The starting design is a nanobody that sits against helices of an RNA polymerase sigma-70 region 4 domain-containing protein from Solibaculum mannosilyticum.

Target: MTAKEYLSRYLVAKREIDILLDQRQQLWEMMTKVTPTLQADRVQGGKPGKTEEIRAMYSDLENEIFERYKKMADLMLEVKHAIYGVQNDAQRRVLEYRYINGMTFEKIAVKTDYSWRQVCRIHGKALQKIKMS

Starting nanobody: QVQLVETGGGLVQAGGSLRLSCAASGNIFIGYTMGWFRQAPGKQRELVAAIMMMSPPNYADSVKGRFTISRDNTKGSVYLQMNSLKPEDTAVYYCAARPIGSPFGDYDYWGRGTQVTVSS

The predicted pose of the binder on its target:
Amino acid sequence: MTAKEYLSRYLVAKREIDILLDQRQQLWEMMTKVTPTLQADRVQGGKPGKTEEIRAMYSDLENEIFERYKKMADLMLEVKHAIYGVQNDAQRRVLEYRYINGMTFEKIAVKTDYSWRQVCRIHGKALQKIKMS
Amino acid sequence: QVQLVETGGGLVQAGGSLRLSCAASGNIFIGYTMGWFRQAPGKQRELVAAIMMMSPPNYADSVKGRFTISRDNTKGSVYLQMNSLKPEDTAVYYCAARPIGSPFGDYDYWGRGTQVTVSS
Repeated sequence: MTAKEYLSRYLVAKREIDILLDQRQQLWEMMTKVTPTLQADRVQGGKPGKTEEIRAMYSDLENEIFERYKKMADLMLEVKHAIYGVQNDAQRRVLEYRYINGMTFEKIAVKTDYSWRQVCRIHGKALQKIKMS
Repeated sequence: QVQLVETGGGLVQAGGSLRLSCAASGNIFIGYTMGWFRQAPGKQRELVAAIMMMSPPNYADSVKGRFTISRDNTKGSVYLQMNSLKPEDTAVYYCAARPIGSPFGDYDYWGRGTQVTVSS
């Protein structure tokens, strides 16, 4: 695993959770906009209906999102810890802006008052200082 | 031994605002989805808003944009900020909790409710 891949794990996890939250919203709308059928859809003593399958999907997705939030919190701490091990202040700031705040190199250049080329150089040197795991 | 206690209900004029609070005992917030329900006379109880951990809340269409559910894990409290109230919002409001991943709609714990009355 490269240092770049290691540091990217937090924001990648965050983006993946956003995808699941969109899916949860879709399931929520399917279940709640047909509110009059919530109680009537279950067939007593029979197999689950379509609405019950959608409710089961929602419950399963809820569990997955919960577990992923816990994992994302752990990743944030690991990535921040690795970044804070970098002694050079400029290198550490560029890594924070990139891998915690999710800024583009162009935005980091504006924020730091460095040229785009300087941000890229600082970033490359900062990656060499990362101790993984 | 989870107890849910609602406060903040009352009488308000149409267009007004109220803030409901739900105090929860026990360690309910980490593993539970919290919800607000309401029941008007002669009508079925309906889910108004739900919130799971730090994720974006979900709302019934009838209240979207007017109501905001939030939680304070430090205080163990859930809130429902109700703005632009309409007479149709008149109901008893209940705080409820269900375990994350449990069957949708099956809430294990319920408060006693608080009356909200919106006058014309």

Numbering is sequential along each chain and follows no antibody scheme. The nanobody's CDR2 stretches from target L21 and R24 across to F66 and Y69, while CDR1 and CDR3 meet at target E62. Binder L47, A50, N58 and F104 gather around target W28. All structures and binding outcomes here are predictions, with no affinity measurements behind them.

## Mutant 1: N58V

Binder N58, in CDR2, hydrogen-bonds to target Q25 and lies against W28. What happens with valine here?

Result: Computed binding goes down sharply, and the starting design remains the running best. No reliable pose emerges. Valine may fit poorly because it branches right beside the backbone.

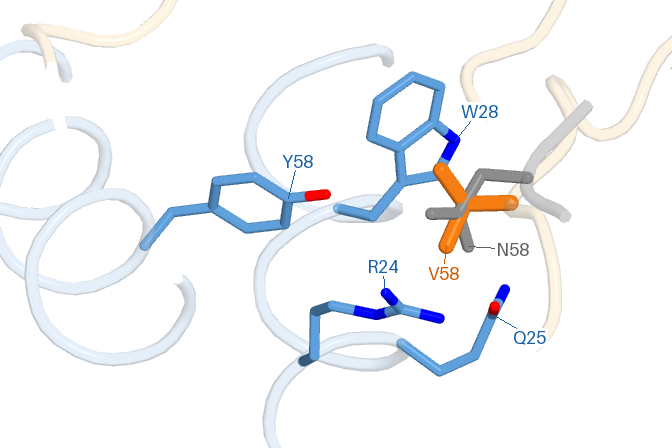
N58V near target R24, Q25, W28 and Y58, with the old side chain gray, the new one orange and target residues blue. Each close-up shows one of several predicted models, with close polar atoms joined by dashes; the text follows the consensus of the predictions, so the two can differ.

## Mutant 2: T33N, M54P, P56E, F104L

Binder T33 hydrogen-bonds to target E62, and binder M54 touches target Y69. Binder P56 meets target L21 and R24, while binder F104 lies against target W28, M31, R55 and Y58. How do T33N, M54P, P56E and F104L fare together?

Result: The set is predicted to impair binding and is dropped. N33 keeps the hydrogen bond and P54 adds target L21, but E56 only grazes its neighbours, L104 misses target R55, and binder S55 loses its bond to target R24. No single change can be blamed.

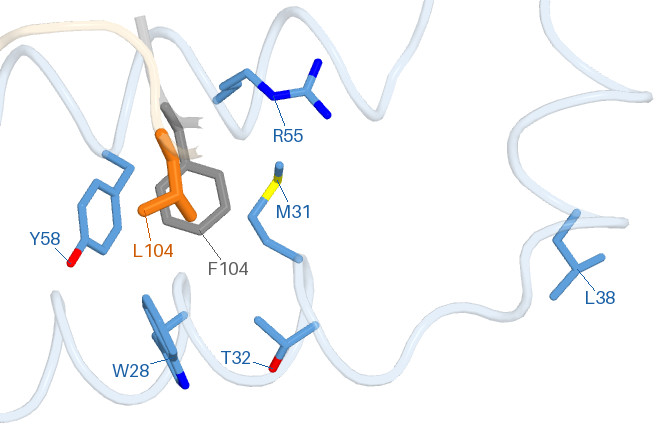
F104L among target W28, M31, R55 and Y58.

## Mutant 3: T33I

In CDR1, T33 offers a hydrogen bond to target E62. What if nonpolar isoleucine takes its place?

Result: Computed binding goes up, and T33I joins the running best. I33 rests against target E62, and binder M52 now reaches target F66. The added packing probably outweighs the lost bond.

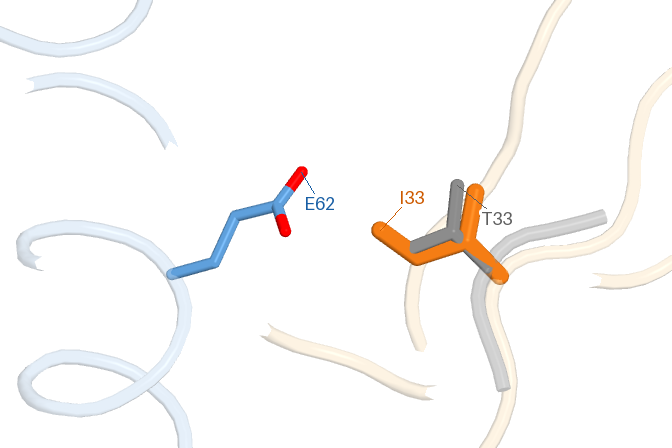
T33I beside target E62.

## Mutant 4: N58M

Binder N58 now hydrogen-bonds to target Q25 and Y58 and touches W28. How does methionine compare?

Result: Computed binding holds about level, so N58 stays. M58 lies against target R24, Q25 and W28. Unlike valine, this long, flexible side chain seems able to make up for the hydrogen bonds through packing.

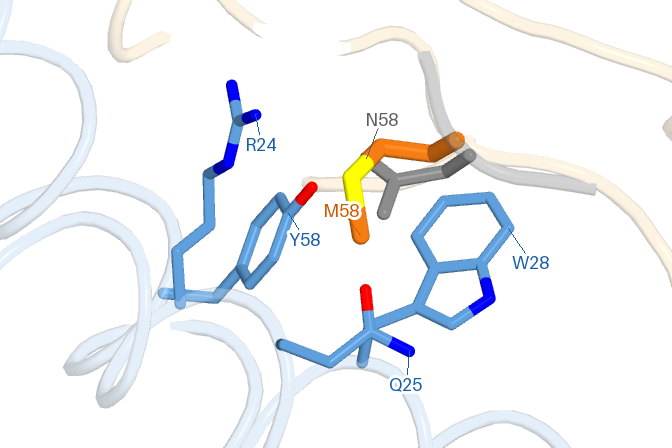
N58M with target R24, Q25, W28 and Y58.

## Mutant 5: P56G, R98T, S102R, P103E

Binder P56 contacts target L21 and R24. In CDR3, R98 forms a salt bridge with target E62, the S102 backbone bonds to target S59, and P103 brushes that same serine. What do P56G, R98T, S102R and P103E do together?

Result: They are expected to hurt badly and are discarded. The mutant has no dependable pose. Losing the salt bridge or the stiffness of the prolines could matter, but the effects cannot be separated.

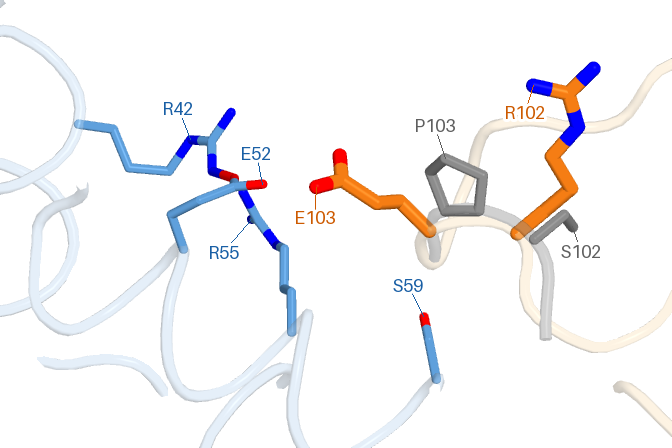
S102R and P103E, laid onto the earlier pose, near target R42, E52, R55 and S59.

## Mutant 6: G101V

The backbone of G101, in CDR3, hydrogen-bonds to target E62. What does adding a valine side chain do?

Result: Computed binding goes down steeply, so glycine stays. With no trustworthy pose, the cause is uncertain: valine may crowd the helix or prevent a backbone bend that glycine allows.

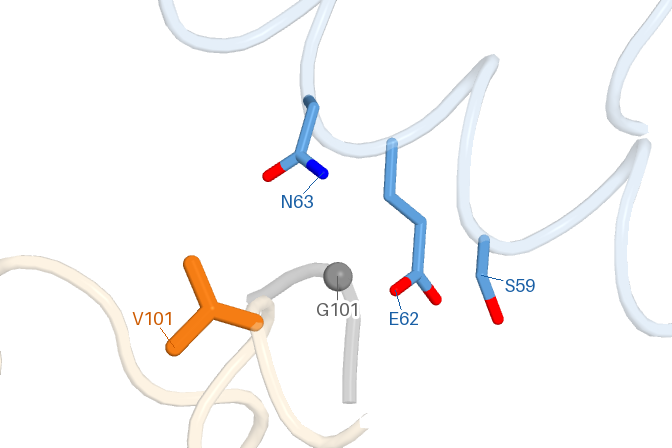
G101V, laid onto the earlier pose, beside target S59, E62 and N63.

## Mutant 7: G31Y

G31, in CDR1, makes no steady contact with the target. What comes of putting tyrosine there?

Result: Predicted binding is essentially unchanged, and the change is not kept. Y31 does reach target F66, but that contact evidently brings little net benefit.

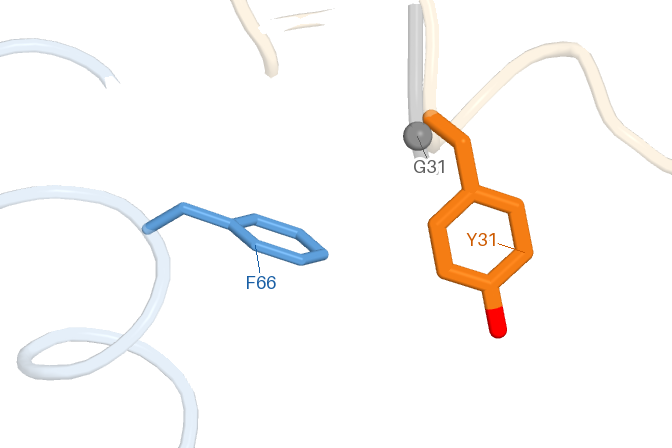
G31Y next to target F66.

## Mutant 8: G101L

Leucine branches farther from the backbone than valine does. How does it fare at binder G101, whose backbone bonds to target E62?

Result: G101L is predicted to impair binding severely and is set aside. The binder cannot be placed with confidence, suggesting that the problem goes beyond valine's particular shape.

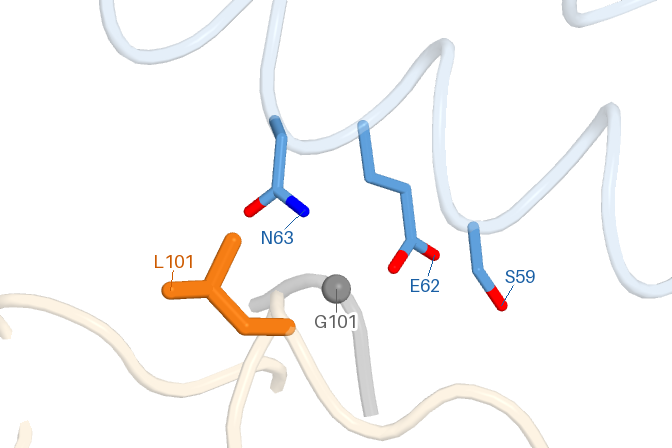
G101L, overlaid on the earlier pose, with target S59, E62 and N63.

## Mutant 9: G101Y

Tyrosine offers a flat ring and a hydroxyl. What happens when it replaces binder G101 beside target E62?

Result: Computed binding again goes far down, and the running best stands. No convincing pose is found. A polar tip apparently cannot offset the bulk or the lost backbone freedom.

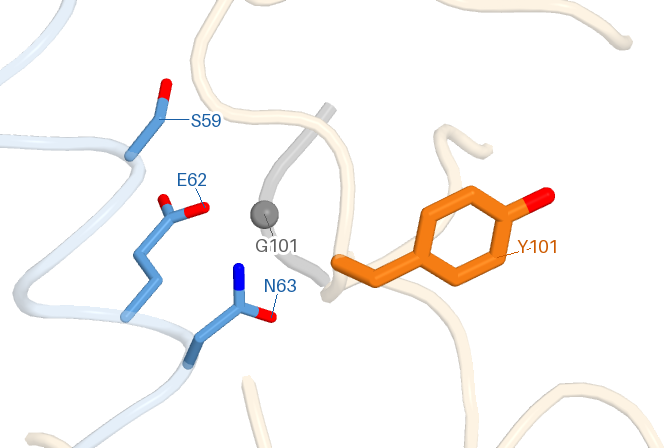
G101Y, placed on the earlier pose, near target S59, E62 and N63.

## Mutant 10: I100H

I100, in CDR3, nestles against target E62 and F66. What does histidine do in that spot?

Result: It is expected to hurt a great deal, so I100 stays. The pose is too uncertain to read contacts from, but a polar ring may be a poor match for a space that aliphatic carbon filled.

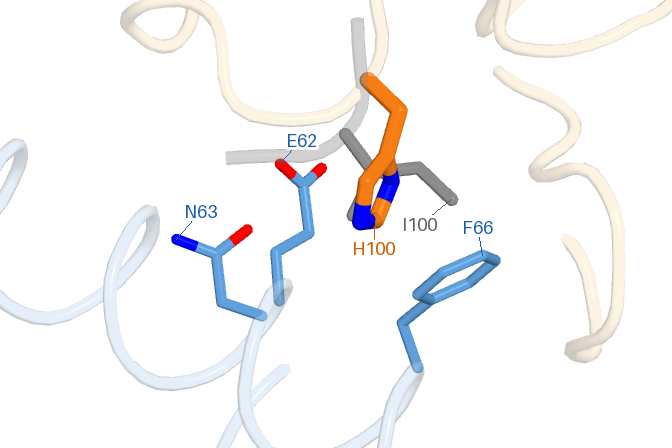
I100H with target E62, N63 and F66.

## Mutant 11: Y59R

Binder Y59, in CDR2, hydrogen-bonds through its backbone to target W28. What follows from changing it to arginine?

Result: Computed binding goes down, and tyrosine is retained. R59 forms a salt bridge with target D22, and its backbone bonds to target Q25 in place of W28. Binder N58 trades its bond to target Q25 for one to R24, and binder M54 replaces M53 against target F66. This rearrangement may cost more than the salt bridge returns.

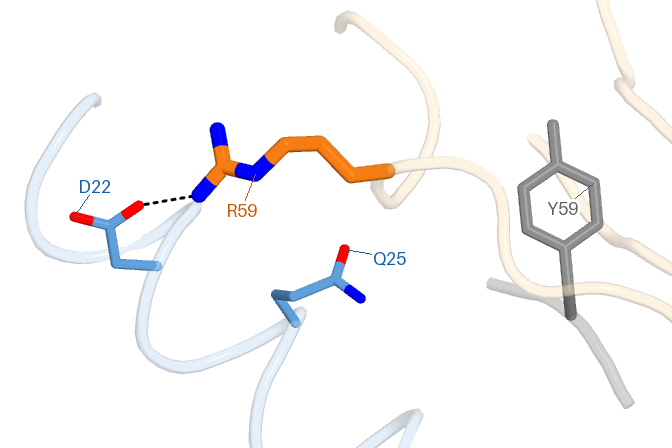
Y59R near target D22 and Q25, with the old binder laid onto the new pose.

## Mutant 12: P103S

P103, in CDR3, makes glancing contact with target S59. How does the more flexible serine compare?

Result: The change is expected to make little difference and is not carried forward. S103 also just skims target S59, so this position probably contributes little to the interface.

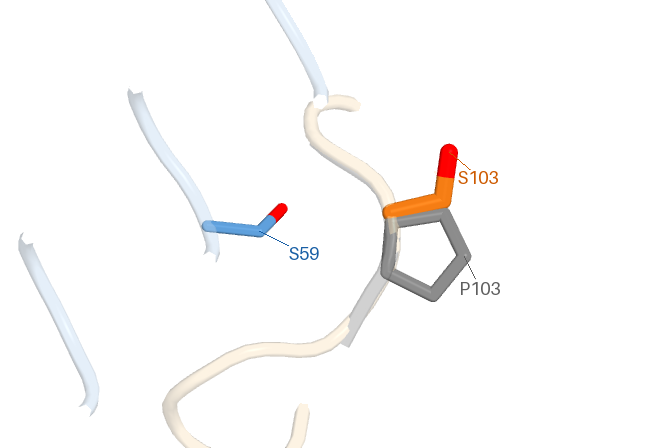
P103S beside target S59.

## Mutant 13: Y59P

Binder Y59 makes its bond to target W28 through the main chain. What does proline do here?

Result: Y59P is predicted to impair binding greatly and is dropped. The pose shifts, P59 lands on target L21, binder M52 and M53 leave target F66, and binder S55 loses its bond to target R24. Proline restricts the backbone and lacks an amide hydrogen, which may unsettle CDR2. Since arginine also lost the W28 bond, tyrosine itself may help position this stretch.

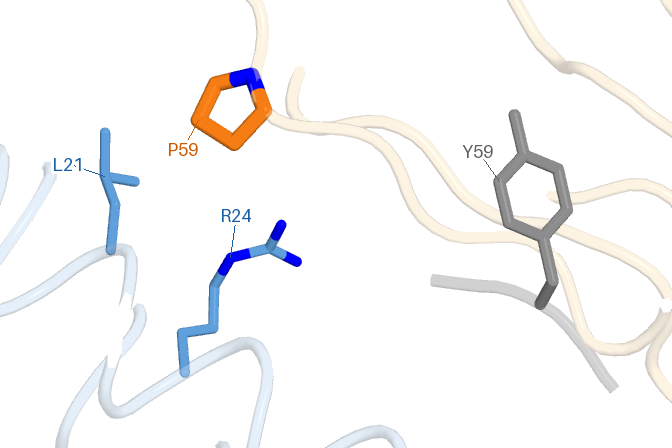
Y59P near target L21 and R24, with the old binder laid onto the new pose.

## Mutant 14: G101A

Alanine adds just a methyl group. What is its effect at binder G101, where the backbone bonds to target E62?

Result: Even this sends computed binding far down, with no credible pose, and G101 stays. Every replacement tried fares alike regardless of size, which points to a very tight space or a backbone shape that needs glycine.

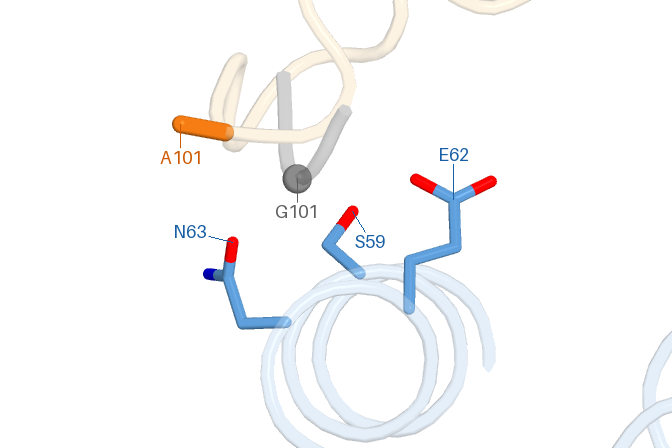
G101A, laid onto the earlier pose, with target S59, E62 and N63.

## Mutant 15: M53W

M53, in CDR2, lies against target F66 and Y69. What happens with the larger tryptophan?

Result: M53W is predicted to improve binding and enters the running best alongside T33I. W53 keeps those contacts and extends to target K70, while binder I30 gains target F66 and binder M54 gains target Y69. The broad ring likely covers this aromatic patch more fully.

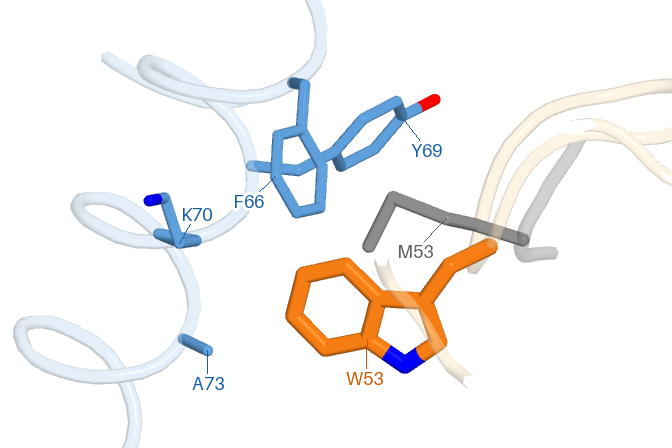
M53W against target F66, Y69, K70 and A73.

## Mutant 16: G31E, N58Q, R98K, I100V

Binder G31 grazes target F66, and binder N58 contacts target Q25, W28 and Y58. Binder R98 pairs with target E62, while binder I100 touches target E62 and F66. What is the joint effect of G31E, N58Q, R98K and I100V?

Result: Computed binding goes up, and all four changes join the running best. E31 settles against target F66. Q58 keeps asparagine's contacts and adds packing and a hydrogen bond with target R24. K98 and V100 preserve their predecessors' contacts, and binder M52 gains target Y69. Glutamine's longer reach may contribute, but none of these changes is tested alone.

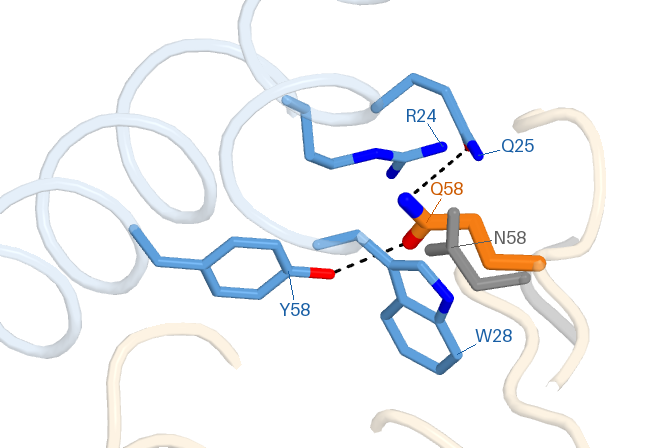
N58Q among target R24, Q25, W28 and Y58.

## Mutant 17: S55P

S55, in CDR2, hydrogen-bonds to target R24 and touches Y69. How does proline fare in its place?

Result: S55P is expected to hurt severely, so serine stays. P55 rests against target I65 and Y69 but makes no bond to R24. The missing hydroxyl, or strain from a proline directly before binder P56, may be responsible.

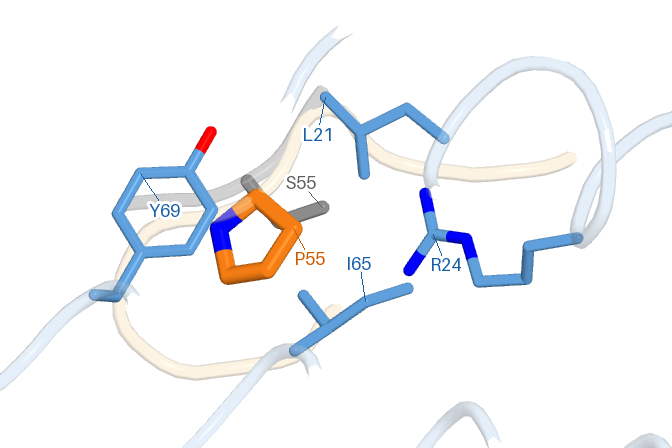
S55P with target L21, R24, I65 and Y69.

## What the predictions favor

The best design overall carries G31E, T33I, M53W, N58Q, R98K and I100V. Its computed binding is far better than that of the starting design, and its interface is modelled with confidence.

Final nanobody: QVQLVETGGGLVQAGGSLRLSCAASGNIFIEYIMGWFRQAPGKQRELVAAIMWMSPPQYADSVKGRFTISRDNTKGSVYLQMNSLKPEDTAVYYCAAKPVGSPFGDYDYWGRGTQVTVSS

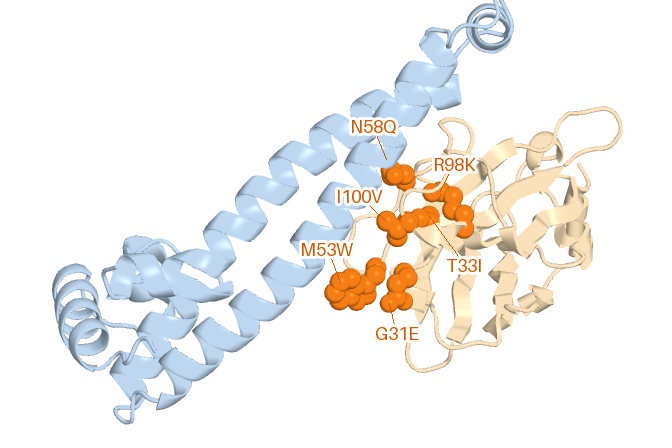
The final complex, with the target pale blue, the binder pale orange and the side chains that differ from the start as orange spheres.

The predictions favor broad hydrophobic cover over target F66 and Y69, supplied by tryptophan at binder position 53 with M52 and M54 beside it. Target W28 is enclosed by binder L47, A50, Q58 and F104, and bonded to the backbone of binder Y59.

Around target E62, they favor a binder with isoleucine at 33, a positive charge at 98, an aliphatic side chain at 100 and glycine at 101. Toward target R24 and Q25, they favor serine at binder position 55 and a side chain at 58 that does not branch beside the backbone, with glutamine in the best combination.

The changes to avoid in the binder are any side chain at 101, histidine at 100, valine at 58, proline at 55 or 59, and arginine at 59. Binder positions 31 and 103 appear more forgiving, although the single changes tried there leave computed binding about where it was.